Student: A lysine on a target helix reaches toward acidic side chains on the binder. What surrounds it? The target is a Mor transcription activator domain-containing protein from a Saprospiraceae bacterium.

Target: METVIKKQLLDKFSEIVTQKYQHYCEMHQIDSNDEQNIITYLIDHQIIKPKTIKDYTISHEYEALVATNQQRTQSVKKLADRFAISERAVWLVLKGRSLKIQHK

Starting minibinder: SEEERKELVKRLRIRSRIMQIFIIFWVEEGDPESIEWARTLFEVLEEFKEEIKELAKELGNDELREIAEEAEKFLEENYDRVMGNN

Co-folded model of the target and the binder:
């Protein structure tokens, strides 16, 4: 069960990262096939850590919950329960991810 | 079209390479959570490689076949490193 969910997340995440990387290379006239450019991009944008996958998922589900007219506090409580972490930890993810995304 | 086929090949090659890079970095982190994610991604890459292999055969496309072969080589060379317990 959990492994199937992880596979689906990784499949989607790899697709998104590939699209963003290709767009970045087009904007900066970088050779997208050069492995060093791939590695540099993943490190510079802090994408490479498994924590990033979990944080991305939490943020994505928060936006989905709020979009269904859920109160922000209730959405955080649901996510805390779902991911077996504190409500404070969820709030830190939401605040930290927003700052990192805005800075590229 | 030929442009669409060329772009598909490019995207699939990059996606395969990105997954390979994640697997290696997470194995090198070495903590149990990172290793579990690396093992899961290893399985995703294996499934992706099989899909590319079938597509390459269906279309008769040598570039897609090369992508699948490169991924297969990576999986074979890194199996013990990723899936081994020690």
């Amino acid at each position: 069960m959990e492994t199937v969910i992880k596979k689906q997340l990784l499949d989607k995440f790899s697709e998104i990262v590939t699209q963003k990387y290709q767009h970045y290379c087009e904007m900066h006239q970088i050779d997208s096939n050069d492995e060093q450019n791939i590695i540099t991009y993943l490190i510079d944008h802090q994408i490479i850590k498994p924590k990033t996958i979990k944080d991305y998922t939490i943020s994505h589900e928060y936006e989905a919950l709020v979009a269904t007219n859920q109160q922000r506090t209730q959405s955080v409580k649901k996510l805390a329960d779902r991911f077996a972490i504190s409500e404070r930890a969820v709030w830190l993810v939401l605040k930290g991810r927003s700052l990192k995304i805005q800075h590229k | 079209s030929e442009e669409e086929r060329k772009e598909l090949v490019k995207r699939l090659r990059i996606r395969s390479r990105i997954m390979q890079i994640f697997i290696i970095f997470w194995v090198e982190e070495g903590d149990p959570e990172s290793i579990e994610w690396a093992r899961t991604l290893f399985e995703v890459l294996e499934e992706f490689k099989e899909e590319i292999k079938e597509l390459a055969k269906e279309l008769g496309n040598d570039e897609l076949r090369e992508i699948a072969e490169e991924a297969e080589k990576f999986l074979e060379e890194n199996y013990d490193r990723v899936m081994g317990n020690n």

Tutor: That is target Lys7, facing binder helix 2, while helix 1 covers neighbouring hydrophobic and polar residues. Every structure and binding effect here is computed rather than measured.

Student: Does the Lys10→His/Thr40→Tyr mutant hold the target more tightly?

Tutor: Seemingly not; its predicted grip stays similar. On helix 1, His10 gains hydrogen bonds to target Ser32 and Asn33. On helix 2, Tyr40 trades target Leu10 for Thr3. Gains and losses may cancel, and the starting design remains our baseline.

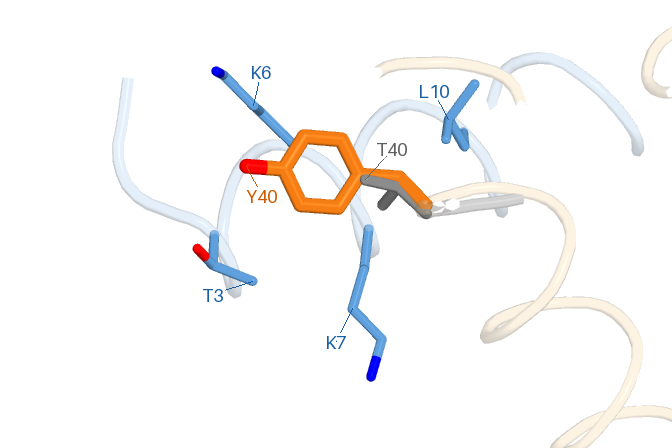
Thr40→Tyr beside target Thr3, Lys6, Lys7 and Leu10, with the old side chain gray, the new orange and target residues blue. Throughout, dashed lines are the polar contacts of just the one model drawn; a bond that most other predictions lack is treated as absent in the text.

Student: Is Arg13→Lys/Glu43→Arg a stronger binder?

Tutor: No, it is predicted to be weaker. Position 13 only grazes target Asn33 either way. On helix 2, Arg43 loses glutamate's salt bridge to target Lys7 and brings like charges together, the likely cost.

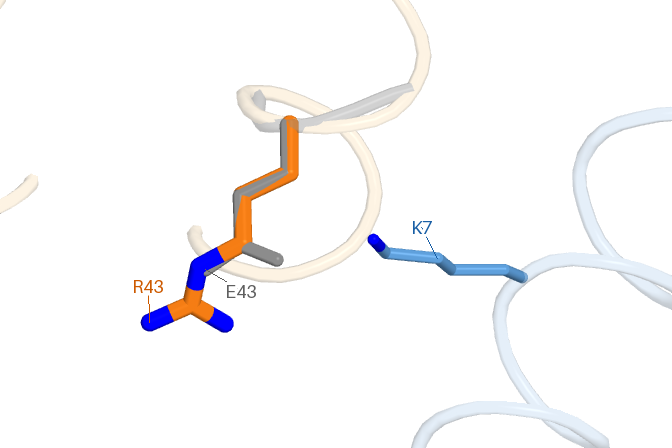
Glu43→Arg beside target Lys7.

Student: Would Trp26→Arg/Trp37→Val be a gain or a loss?

Tutor: A predicted loss. Together the tryptophans cover target Lys6, Leu10, Lys49, Pro50 and Ile53. Val37 keeps only Leu10, while Arg26 hydrogen-bonds to the backbone of target Ile47, apparently poor compensation for broad rings.

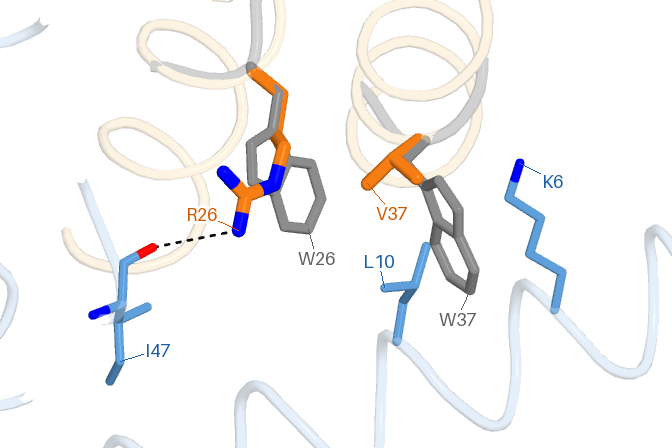
Trp26→Arg/Trp37→Val near target Lys6, Leu10 and Ile47.

Student: Is Ile18→Glu/Glu47→Asp a poorer binder than the baseline?

Tutor: Yes, far poorer in the prediction. Ile18, on helix 1, rests against target Val17 and Thr18; glutamate hydrogen-bonds to Thr18 but leaves Val17. Since Asp47 preserves the bridge to target Lys7, I suspect the charge placed against hydrophobic surface.

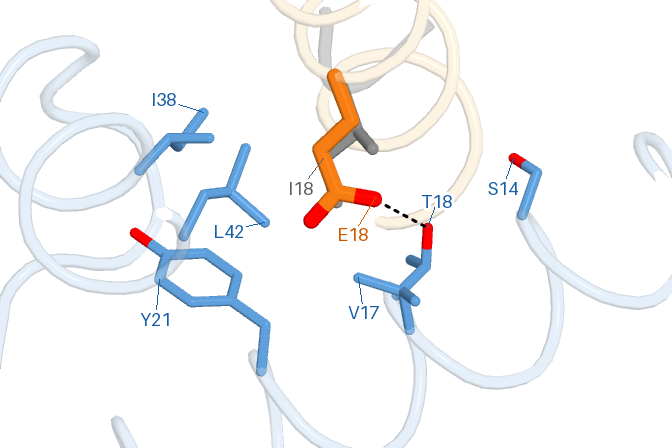
Ile18→Glu among target Val17, Thr18, Ile38 and Leu42.

Student: True or false: with Ile18→Tyr/Val44→Trp, binding falls below the baseline.

Tutor: True, it is expected to bind far less well. Ile18 fits against target Val17 and Thr18, and Val44 against target Lys7. Large rings may crowd these spots, but the mutant cannot be placed reliably, so its contacts are unknown.

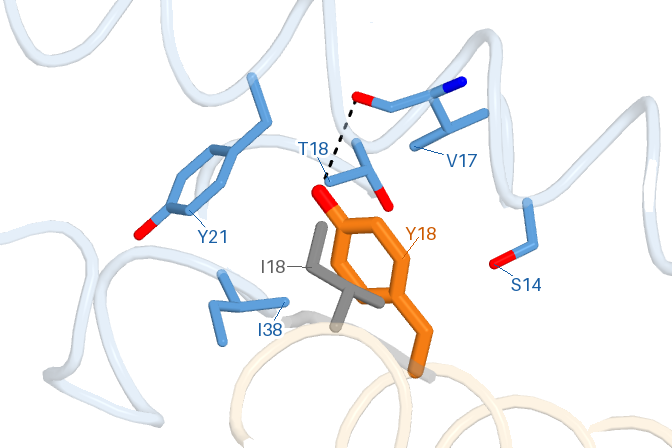
Ile18→Tyr near target Val17, Thr18 and Tyr21.

Student: Does Ile18→His/Trp26→Glu hold on more tightly?

Tutor: Seemingly not; its modelled grip loosens greatly, and no trustworthy arrangement emerges. Both replacements put polar groups on helix 1 where the baseline meets hydrophobic target residues, including Val17 and Leu10. Either could be responsible.

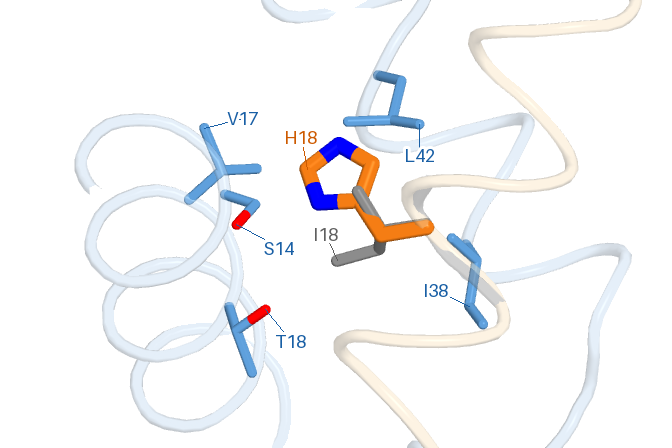
Ile18→His near target Val17, Thr18 and Leu42.

Student: Is Glu43→Lys/Glu47→Lys a stronger binder?

Tutor: No, weaker by prediction. Both positions lose their salt bridges to target Lys7, and binder Glu36 loses its bridge to target Lys6. This positive patch seems to prefer acidic partners.

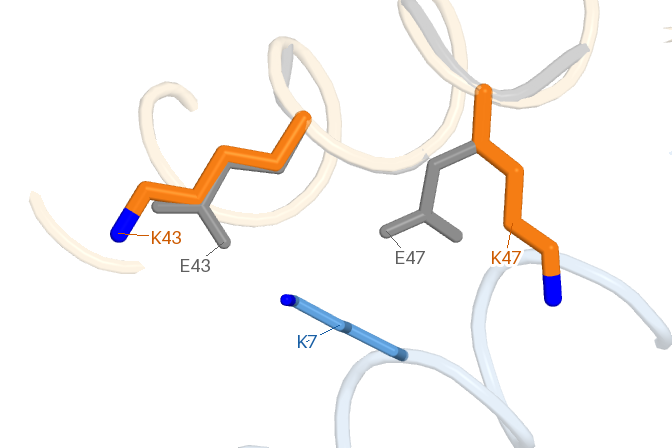
Glu43→Lys/Glu47→Lys beside target Lys7.

Student: Would Ile14→Ser/Glu43→Phe be a gain or a loss?

Tutor: A computed loss. On helix 1, the small Ser14 keeps target Tyr21 and hydrogen-bonds to Gln22, but gives up Thr18 and Ser32. Phe43 merely brushes target Lys7, without a salt bridge. Both replacements plausibly contribute.

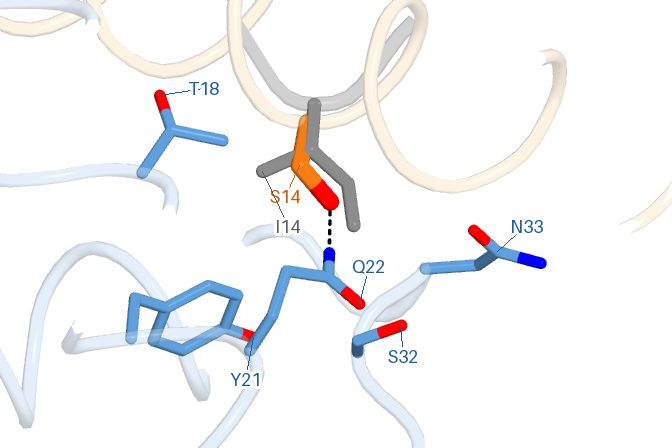
Ile14→Ser among target Thr18, Tyr21, Gln22 and Ser32.

Student: Is Glu36→Asp/Arg39→Lys a poorer binder than the baseline?

Tutor: No, it is predicted to bind better and becomes the baseline. On helix 2, the shorter Asp36 retains the salt bridge to target Lys6, while position 39 has no lasting contact before or after. The contacts don't explain the improvement.

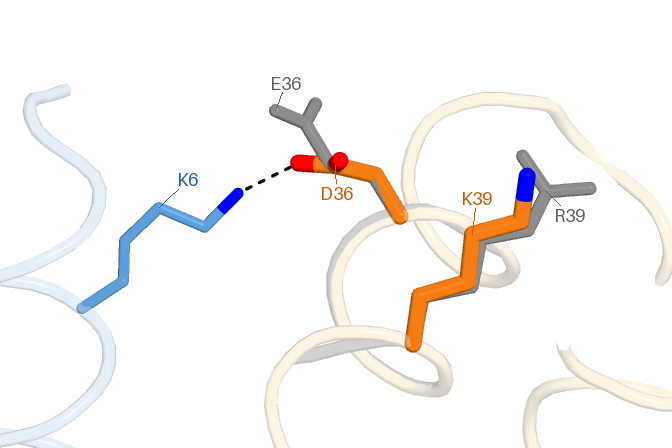
Glu36→Asp/Arg39→Lys with target Lys6.

Student: True or false: with Glu7→Met/Ile21→Phe, the binder no longer binds as well.

Tutor: True, predicted binding drops sharply. On helix 1, Met7 forfeits a hydrogen bond to target Gln22. Ile21 nestles against target Ile38, Ile39 and Leu42; phenylalanine loses Ile38, perhaps fitting awkwardly. Binder Glu70 also approaches target Glu35, a possible repulsion.

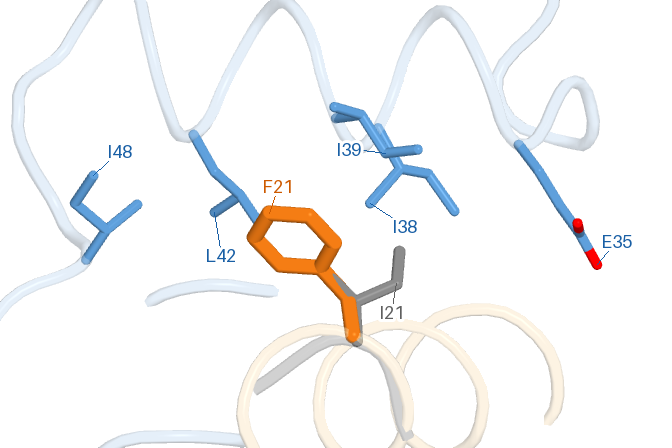
Ile21→Phe among target Ile38, Ile39 and Leu42.

Student: Does Ile21→Leu/Thr40→Tyr grip more tightly?

Tutor: Seemingly not; its computed grip loosens. Leu21 exchanges target Leu42 for Glu35, and Tyr40 again exchanges target Leu10 for Thr3. Tyr40 is tolerated alongside His10, which suggests, without proving, that isoleucine's shape matters at 21.

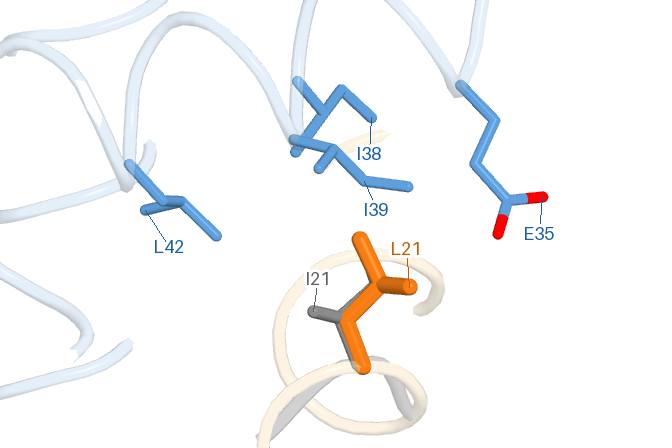
Ile21→Leu among target Glu35, Ile38, Ile39 and Leu42.

Student: Is Glu29→Asp/Lys57→Glu a stronger binder?

Tutor: Yes, stronger as modelled, and both replacements join the baseline. Yet Asp29, on helix 1, loses the bridge to target Lys49, and position 57, on helix 2, makes no stable contact either way. A more negative binder might suit the site's lysines, but the contacts leave this unexplained.

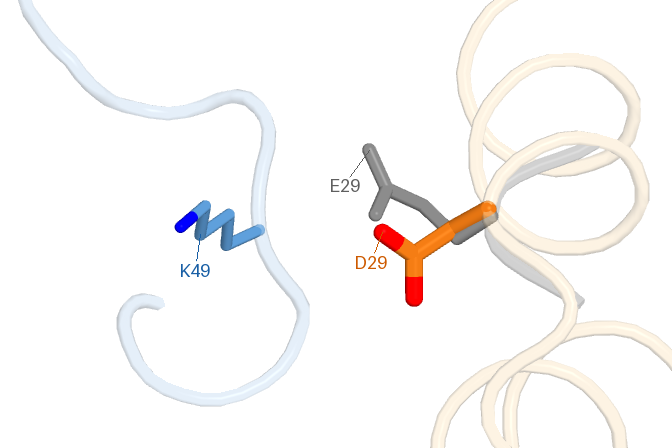
Glu29→Asp near target Lys49.

Student: Would Ser34→Gln/Glu47→Asn be a gain or a loss?

Tutor: An expected loss. The longer Gln34 settles against target Pro50, which serine only skims, but neutral Asn47 lets go of target Lys7. Losing that salt bridge probably outweighs the added packing.

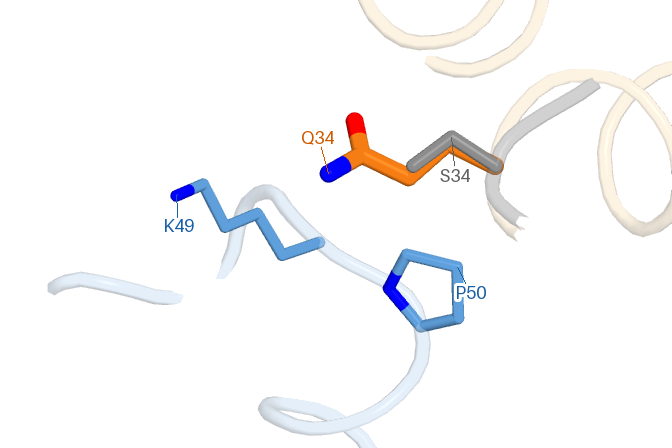
Ser34→Gln beside target Lys49 and Pro50.

Student: Is Ile14→Leu/Phe25→Met a poorer binder than the baseline?

Tutor: Yes, poorer in the prediction. Leu14 keeps target Tyr21, Gln22 and Ser32 but, like serine, loses Thr18. Further along helix 1, Met25 still meets target Ile48. Isoleucine's branching may fit better at 14, though neither replacement is tested alone.

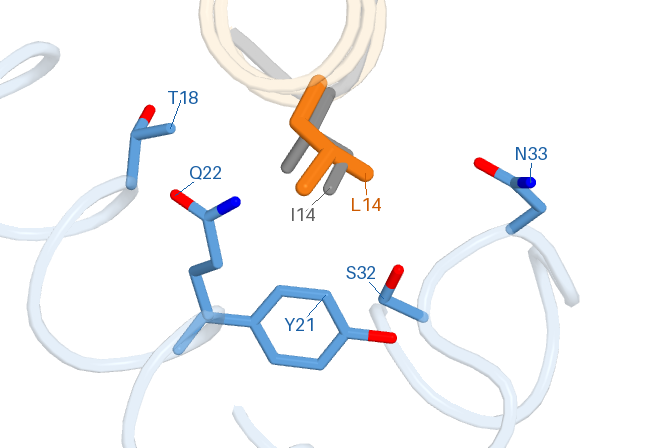
Ile14→Leu among target Thr18, Tyr21, Gln22 and Ser32.

Student: True or false: with Arg11→Met/Phe25→Asn, binding falls below the baseline.

Tutor: False; it is predicted to bind about as well, so the baseline stands. Met11 keeps target Gln22 and adds Thr18, while Asn25 still touches target Ile48. A ring at 25 seems dispensable, at least in this pairing.

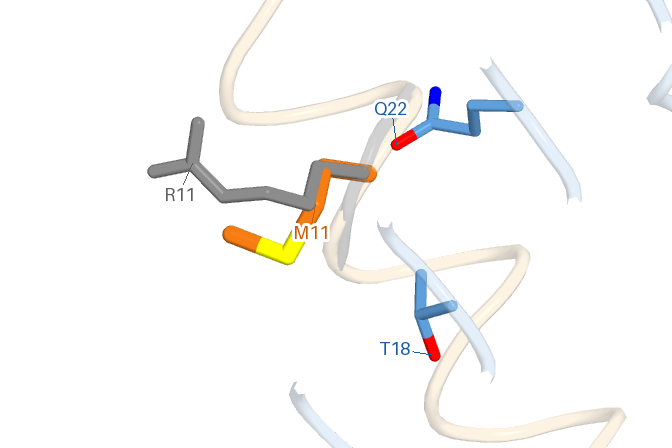
Arg11→Met beside target Thr18 and Gln22.

Student: Does Phe22→Leu/Leu41→Phe hold the target more tightly?

Tutor: Seemingly yes; predicted binding improves, and both replacements are kept. On helix 1, Leu22 preserves the contacts with target Phe13, Leu42 and Ile47. On helix 2, Phe41 keeps target Leu10 and adds Ser14, and binder Trp26 now reaches target Phe13. Moving bulk between the helices may improve their joint fit.

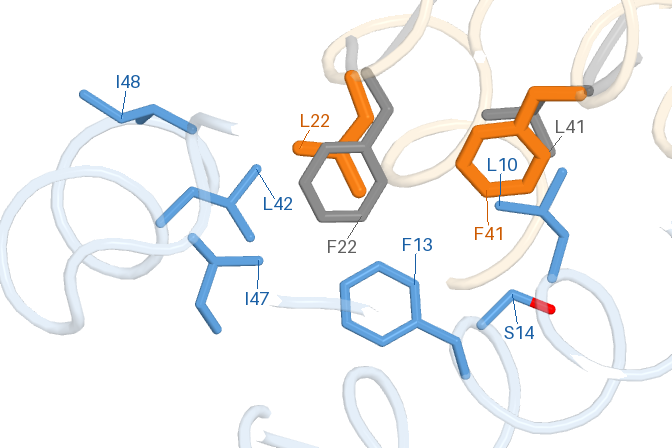
Phe22→Leu/Leu41→Phe among target Leu10, Phe13, Ser14, Leu42 and Ile47.

Student: Which design is best overall?

Tutor: This one, carrying Phe22→Leu/Glu29→Asp/Glu36→Asp/Arg39→Lys/Leu41→Phe/Lys57→Glu. It is predicted to bind far better than the start, with a confidently modelled interface in which Asp29 does bridge to target Lys49.

Final design: SEEERKELVKRLRIRSRIMQILIIFWVEDGDPESIDWAKTFFEVLEEFKEEIKELAEELGNDELREIAEEAEKFLEENYDRVMGNN

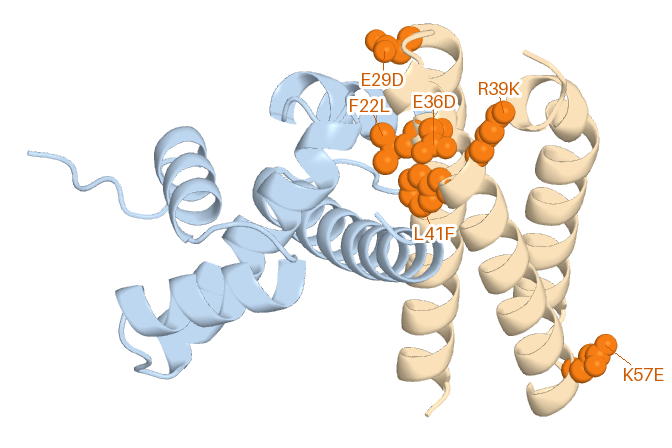
The final complex, target pale blue and binder pale orange, with side chains that differ from the start as orange spheres.

Student: So what does this target want from a binder?

Tutor: The predictions favor a closely fitted hydrophobic centre: isoleucines at binder positions 14, 18 and 21, against target Tyr21, Thr18, Val17, Ile38 and Leu42, and tryptophans at 26 and 37 over target Leu10 and Pro50. Binder Leu22 and Phe41 are favored as a pair.

Around that centre, they favor acids facing lysines: binder 43 and 47 for target Lys7, 36 for Lys6 and, less certainly, 29 for Lys49. They disfavor polar or bulky residues at 18, reshaping 14 or 21, removing both tryptophans, and neutralizing or reversing the charges opposite target Lys7. Because the replacements come in pairs, each single-position preference remains an inference.